# Shaping a minibinder against an SseB N-terminal domain protein

The target is an SseB protein N-terminal domain-containing protein from Mycobacteriaceae; the sequence here may be one domain of it. Its site offers two stretches of backbone for strand pairing, plus a loop that meets a helix of the 93-residue minibinder. All structures and binding effects described here are computed, not measured in a laboratory.

Target sequence: MKVFYSTPFGDTKDGRQKVFLLERDGVRYVPVFRSLDSMKAFYERMNRAAYMVLEGDVKTVMDTNRSIELMRSTGIVIDPCGDDPVEIPPTA

Starting binder: SYRPPEALNDTGARLDKRYDAKRNEWRGRITRKDGSLIDLVLDGNLILTVRAPSDPDKELRAPVAASTKDISKLSDDDLRTLFSQGAQAYLNQ

A model of the two together, with the target as the first chain:
Amino acid sequence: MKVFYSTPFGDTKDGRQKVFLLERDGVRYVPVFRSLDSMKAFYERMNRAAYMVLEGDVKTVMDTNRSIELMRSTGIVIDPCGDDPVEIPPTA
Amino acid sequence: SYRPPEALNDTGARLDKRYDAKRNEWRGRITRKDGSLIDLVLDGNLILTVRAPSDPDKELRAPVAASTKDISKLSDDDLRTLFSQGAQAYLNQ
Repeated sequence: MKVFYSTPFGDTKDGRQKVFLLERDGVRYVPVFRSLDSMKAFYERMNRAAYMVLEGDVKTVMDTNRSIELMRSTGIVIDPCGDDPVEIPPTA
Repeated sequence: SYRPPEALNDTGARLDKRYDAKRNEWRGRITRKDGSLIDLVLDGNLILTVRAPSDPDKELRAPVAASTKDISKLSDDDLRTLFSQGAQAYLNQ
């Protein structure tokens, strides 16, 4: 399945690494999107004025999460603000 | 419902940036904690280009979505966040 997404890492002006993830019930998720329109609506709601646009598939995003220490316990949520959000839980 | 978590880590990286009005570009240089450099350019077509002087054969180019077509109006916070994101994506390749 092909999705659009932005990388979850960014820096703030105070030097802290900002993680652009979502959290529900103690579990973190990388938001990914079926369309650019849903991605733009999401980041507008999050008040993000500029962000990278990447394309990939769900498997690639999950593999990337597993390769990053901070992200190992991170799942994926497809269209978190849409009518039919889909959660993919983190893998151990 | 889903909510974003707080940022957790101090990277130690420093960003120097300027707007080039003649070329309609934001140009940035990140100096990482170990002294290595990453150069970034956001052009007026909303393409972010990321390179490291130490590895001239490697480049990341990616489209950027922005709330404005006029990149000169992007705030300091917007640019810091975008350039730090681009640098990390470049390093994760």

Each design mutates the incumbent, the best binder so far, and is compared with it.

## The helix and its neighboring strands

Binder R3 pairs backbones with target E23. In the helix, D77 grazes target K13, while R80 forms a salt bridge with target D11 and hydrogen-bonds to the adjoining backbone. What does R3→K/D77→K/R80→M do?

It ranks about the same and is not kept. K3 retains the pairing, K77 has no lasting contact, and M80 simply rests against target T12 and K13. The arginine's polar bonds appear dispensable.

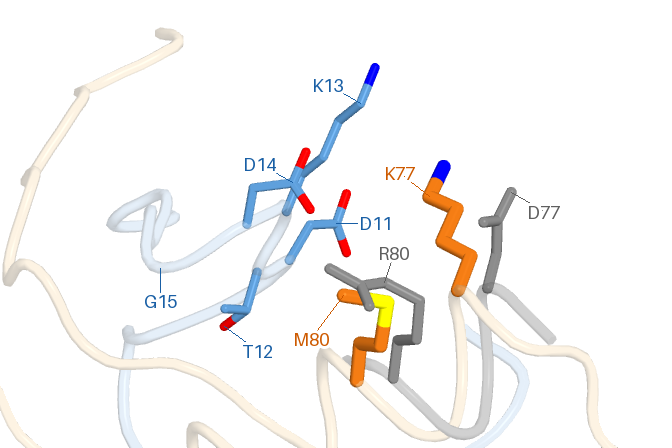
R80→M/D77→K near target D11, T12 and K13, with old side chains gray, new ones orange and target residues blue. Dashes in these pictures mark polar contacts in a single prediction; a bond that most other predictions lack is treated as absent in the text.

Helix residue L82 lies against target Y51 and M52. How does L82→E fare?

It is expected to be a far weaker binder. E82 hydrogen-bonds to the backbone of target M52, but the leucine's packing is gone. One bond probably cannot repay the cost of stripping water from a charge in this nonpolar spot.

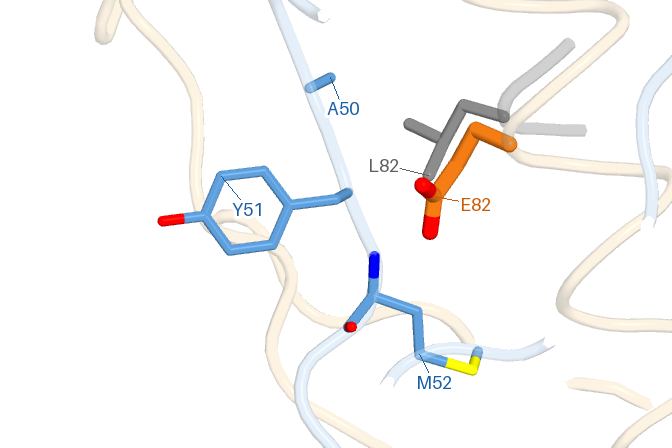
L82→E beside target A50, Y51 and M52.

Binder E6 has no lasting partner, strand residue V64 skims target A50 through V53, and loop residue L74 touches target A50. What follows from E6→R/V64→I/L74→F?

The set is predicted to be harmless, and the incumbent stays. I64 settles against target Y51 and M52, and F74 keeps the leucine's contact. R6 pairs backbones with target V19 but approaches the like charge of target R28, so gains and costs may cancel.

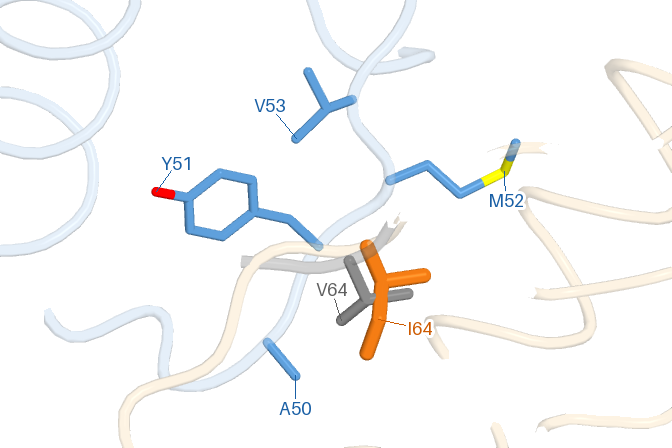
V64→I alongside target Y51 and M52.

Helix residue Q85 touches target M52 and hydrogen-bonds to target S6 and the backbones of T7 and M52. What happens with Q85→L?

The ranking is essentially unchanged, so glutamine stays. L85 nestles among target T7, F9, Y51 and M52, with a backbone hydrogen bond to T7. Nonpolar contact seems to compensate for the lost side-chain bonds.

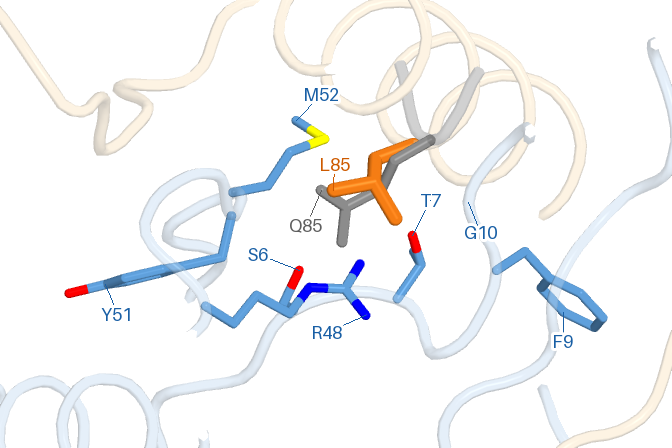
Q85→L among target T7, F9, Y51 and M52.

R3→E/L60→F/Q85→V changes that glutamine again, along with the arginine paired to target E23 and a strand leucine that grazes target M52. Where does it rank?

It ranks worse. E3 keeps the pairing, F60 reaches target M52, and V85 touches target T7, F9 and M52 without hydrogen bonds. Valine may fill the space less well than leucine, or E3 may repel target E23; the effects cannot be separated.

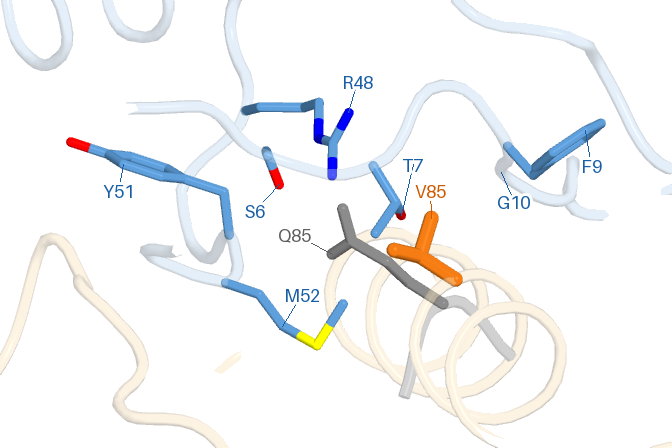
Q85→V near target T7, F9 and M52.

What does R80→T do alone, replacing the arginine bonded to target D11, T12 and K13?

It is predicted to be harmless and is not carried forward. T80 merely leans on target D11. As with methionine, losing the salt bridge costs little, perhaps because water competes well for these charges.

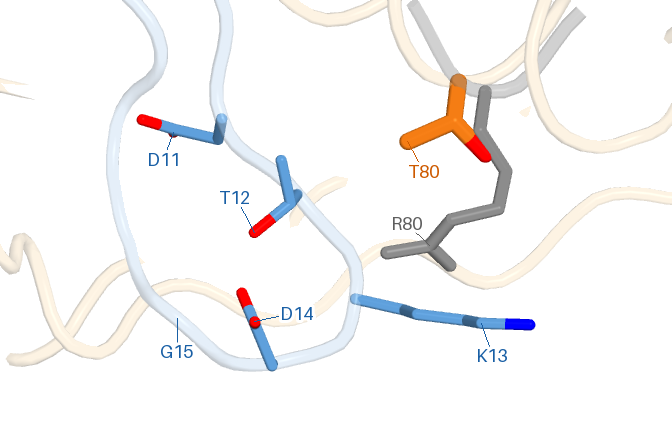
R80→T by target D11, T12 and K13.

## The first strand

Binder A7 only brushes target Q17, K18 and V19. What comes of A7→I?

It ranks better and becomes the incumbent. I7 pairs backbones with target V19 and contacts target V19, L21 and R28. Isoleucine's branched side chain favors strand geometry, so it probably steadies the pairing while adding nonpolar contact.

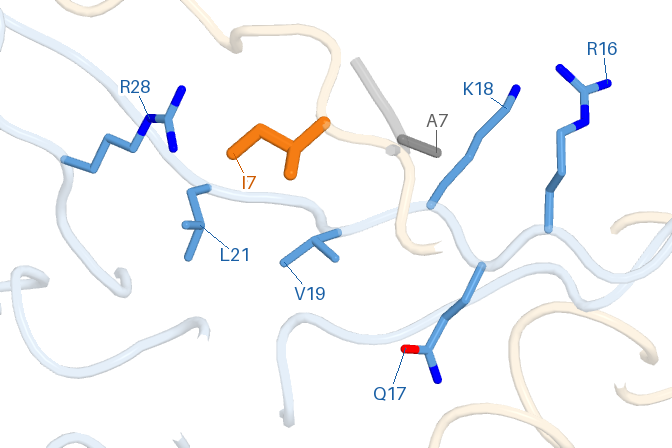
A7→I beside target V19, L21 and R28.

Binder P5 now touches target L22 and E23, and L48, on another strand, touches target M52. Helix residue S84 contacts target G10, D11 and Q17, hydrogen-bonding to G10 and Q17. How does P5→V/L48→M/S84→L compare?

It is expected to be a stronger binder, and all three mutations carry forward. V5 pairs with the backbone of target L21, M48 stays on target M52, and L84 lies against target G10 and Q17. Valine supplies the backbone NH that proline lacks, a plausible explanation, though no mutation is tested alone.

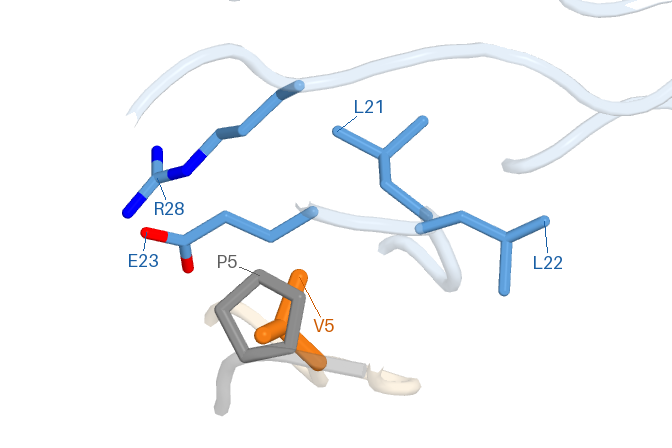
P5→V along target L21, L22 and E23.

Binder L8 rests against target R16 and K18. What is the effect of L8→W?

It is predicted to be harmful. W8 has the same partners, while binder T11 and A13 lose hydrogen bonds to target Q17, though N9 gains one. The bulky ring may displace the following loop.

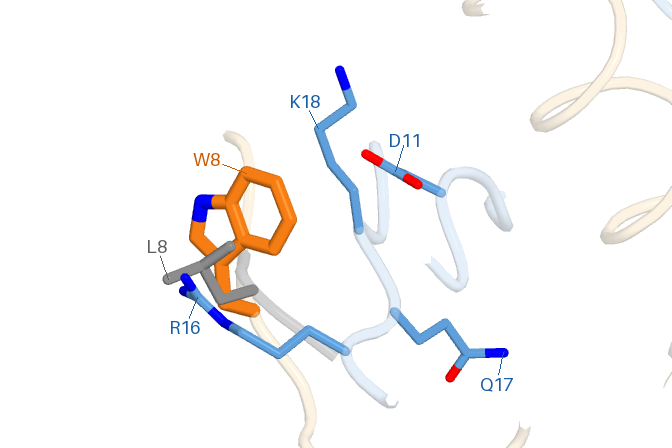
L8→W next to target R16 and K18.

## Where helix, strands and loops meet

Loop residue T11 hydrogen-bonds to target Q17. In the helix, T81 hydrogen-bonds to target T12, and L84 touches target G10 and Q17. What about T11→P/T81→E/L84→S?

The design ranks worse. E81 gains a salt bridge to target R48, and S84 bonds to the backbone of target G10, but P11 only touches target Q17. Losing both threonines' hydrogen bonds may outweigh the gains.

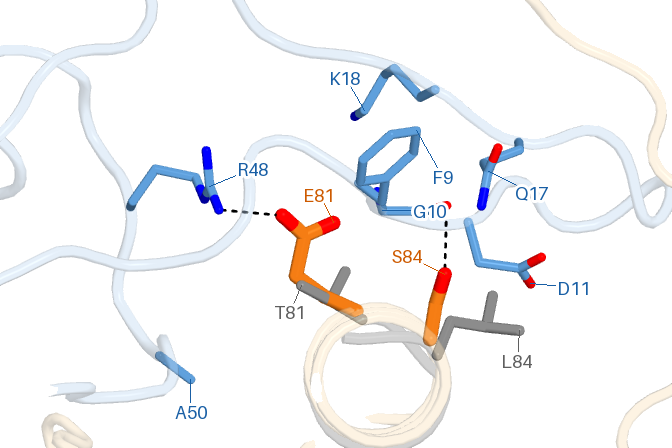
T81→E/L84→S near target G10, Q17 and R48.

Binder M48 touches target M52, loop residue A65 pairs backbones with target Y51, and helix residue Q88 lies on target F9. How does M48→W/A65→V/Q88→Y fare?

It is expected to be a much weaker binder. Those contacts persist, V65 adds target K40, and Y88 hydrogen-bonds to target Q17. However, binder E6 loses its salt bridges to target K18 and R48. The combined bulk may shift the fit, though the contacts do not clearly explain so large a drop.

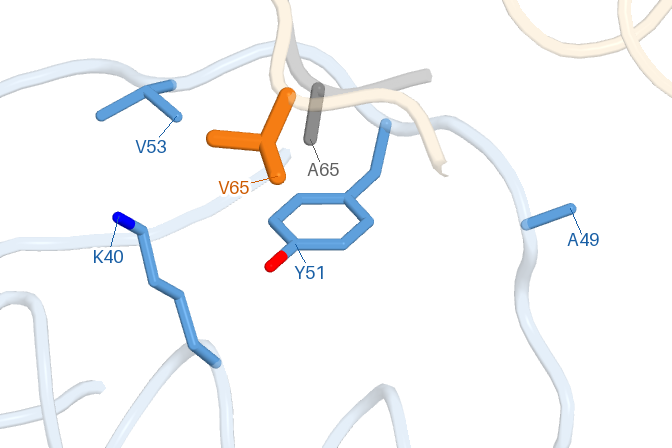
A65→V beside target K40 and Y51.

Binder Q85 hydrogen-bonds to target S6 and the backbone of target M52. What does Q85→E, similar in shape but charged, do?

It is predicted to be harmful. E85 keeps those bonds and forms a salt bridge with target R48, which binder E6 relinquishes. Since leucine is tolerated here, partly burying a charge is the likely cost.

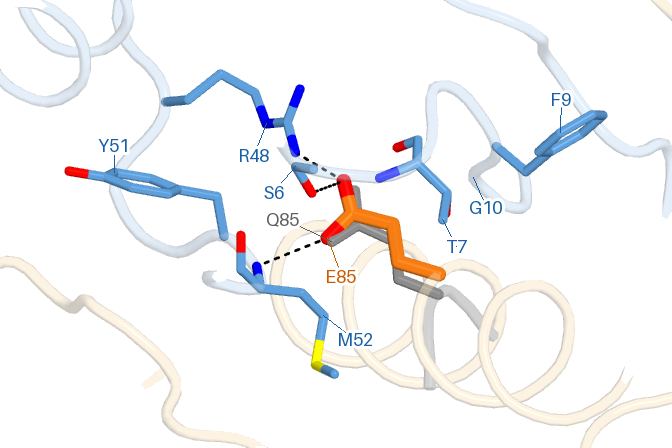
Q85→E among target S6, R48 and M52.

Strand residue I7 pairs with target V19 and leans on target R28. Where does I7→E rank?

It ranks worse, although E7 keeps both contacts and adds a salt bridge to target R28. That bridge probably does not make up for isoleucine's nonpolar bulk and strand preference.

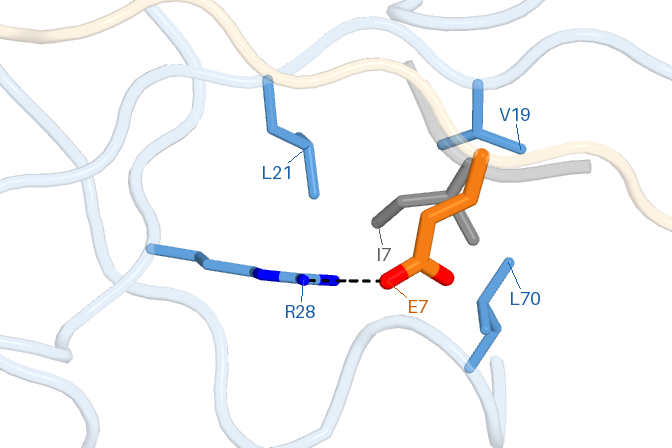
I7→E near target V19 and R28.

Helix residue D77 hydrogen-bonds through its backbone to target T12. What happens when D77→K reverses the charge?

The ranking barely moves, and the incumbent stays. K77 lies along target T12 and K13. Charge seems to matter little here, consistent with the first design.

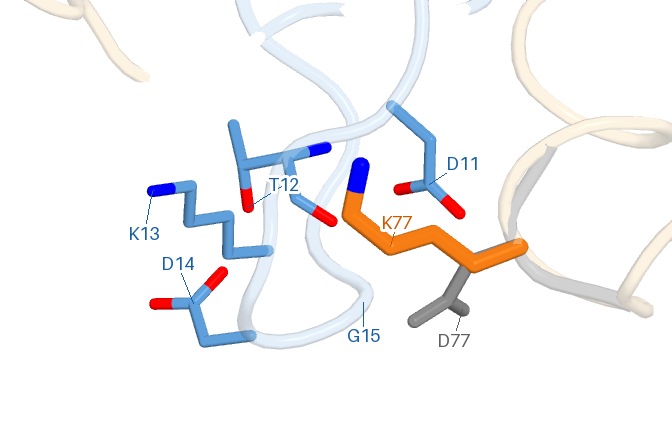
D77→K beside target T12 and K13.

Loop residue N9 pairs with target Q17 and touches target V19 and L70. Binder A65 and Q88 meet target Y51 and F9, respectively. What follows from N9→G/A65→K/Q88→V?

The design ranks far worse. G9 retains only the backbone pairing, K65 adds target V53, and V88 stays on target F9. Glycine may loosen its loop, where T11 and A13 lose bonds to target Q17. Yet positions 65 and 88 also change together in an earlier steep drop, so blame remains uncertain.

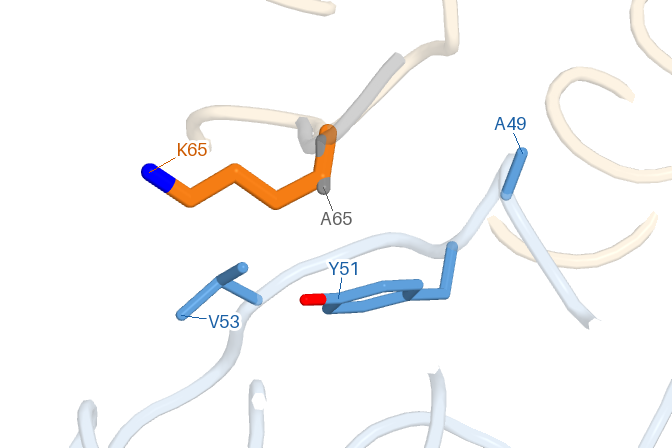
A65→K by target Y51 and V53.

Near the binder's end, helix residue N92 touches target T64. How does N92→L compare?

It is expected to be a weaker binder. L92 reaches target I68 as well, while contacts around binder residues 8 to 11 rearrange. The local contacts offer no clear reason for the decline.

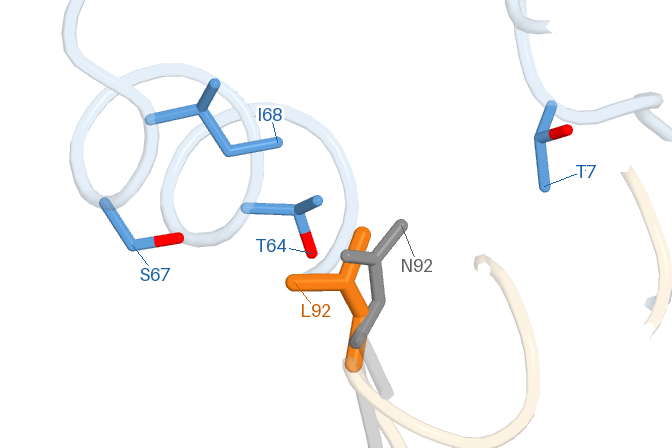
N92→L near target T64 and I68.

## The paired strands and the N-terminus

Binder I7 leans on target R28, P63 both pairs with and rests against target V53, and Q88 touches target F9. What does I7→W/P63→I/Q88→M do?

The combination is predicted to be harmful. W7 spreads over target V19, L21 and R28, and M88 stays on target F9. I63 keeps only its backbone bond. Losing proline's fit or accommodating tryptophan could each be responsible.

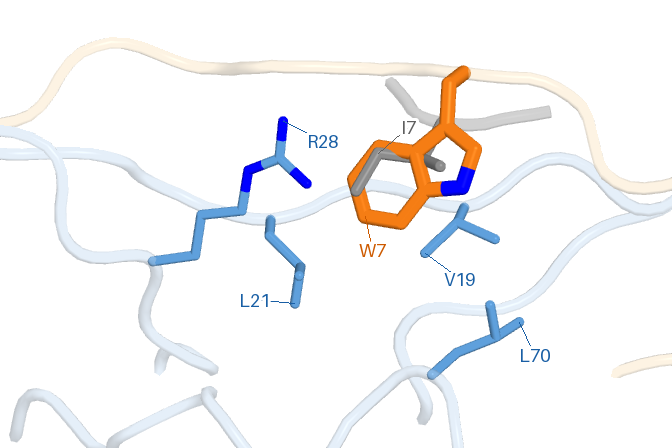
I7→W against target V19, L21 and R28.

Binder P4 touches target F20 and M46, N9 touches target V19 and L70, and A65 sits on target Y51. Where does P4→L/N9→T/A65→I land?

It ranks worse. L4 loses target M46 and T9 loses target V19, while I65 adds target V53. Binder V5 and I7 also shed contacts, suggesting a less snug first strand.

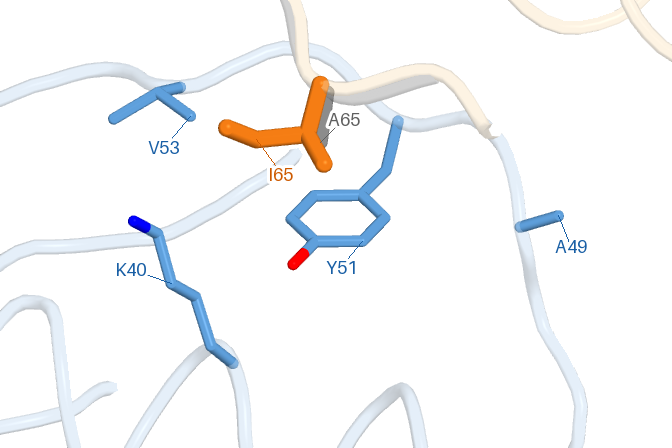
A65→I beside target Y51 and V53.

Binder Y2 sits among target L22, R24, Y29, V77, P80 and E87, hydrogen-bonding to the last. R3 now forms a salt bridge with target E23, and I7 touches target R28. What comes of Y2→L/R3→L/I7→V?

A weaker binder is expected. Backbone pairing survives, but L2 misses target P80 and E87, L3 cannot form the salt bridge, and V7 falls short of target R28. Any of these losses may contribute.

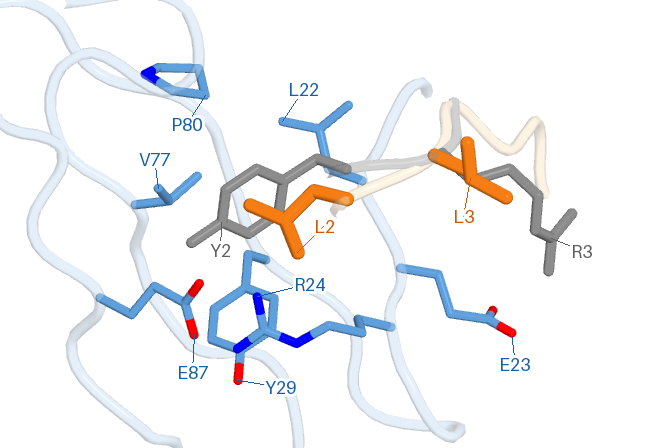
Y2→L/R3→L among target E23, Y29, P80 and E87.

## The whole interface

The best design overall carries P5→V/A7→I/L48→M/S84→L. It ranks far better than the start, and its interface is predicted with confidence.

Final binder: SYRPVEILNDTGARLDKRYDAKRNEWRGRITRKDGSLIDLVLDGNLIMTVRAPSDPDKELRAPVAASTKDISKLSDDDLRTLFLQGAQAYLNQ

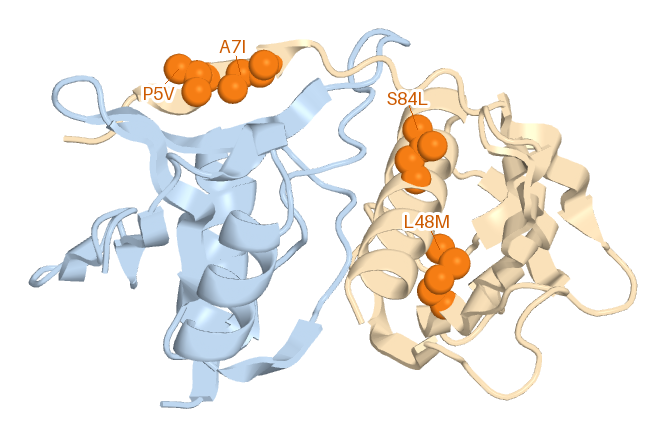
The final complex, with the target pale blue, the binder pale orange and side chains that differ from the start as orange spheres.

The predictions favor a binder that pairs backbones along two stretches: binder positions 3, 5, 7 and 9 with target E23, L21, V19 and Q17, and positions 63, 65 and 66 with target V53, Y51 and A49. Among side chains, the clearest preferences are isoleucine at 7 and leucine at 82, both making nonpolar contact, and an uncharged glutamine or leucine at 85.

Evidence from grouped mutations is less certain. On the binder, it supports aromatic Y2 in its pocket, a backbone NH at 5, prolines at 4 and 63, N9, hydrogen-bonding threonines at 11 and 81, nonpolar M48 and L84, small A65, and Q88. Positions 77 and 80 tolerate the changes tried.

The predictions disfavor glutamate at 7, 82 or 85, tryptophan at 8, and leucine at 92. On this surface, an added salt bridge or extra contact does not by itself improve predicted binding; continuous strand pairing with well-fitted, uncharged packing appears to matter more.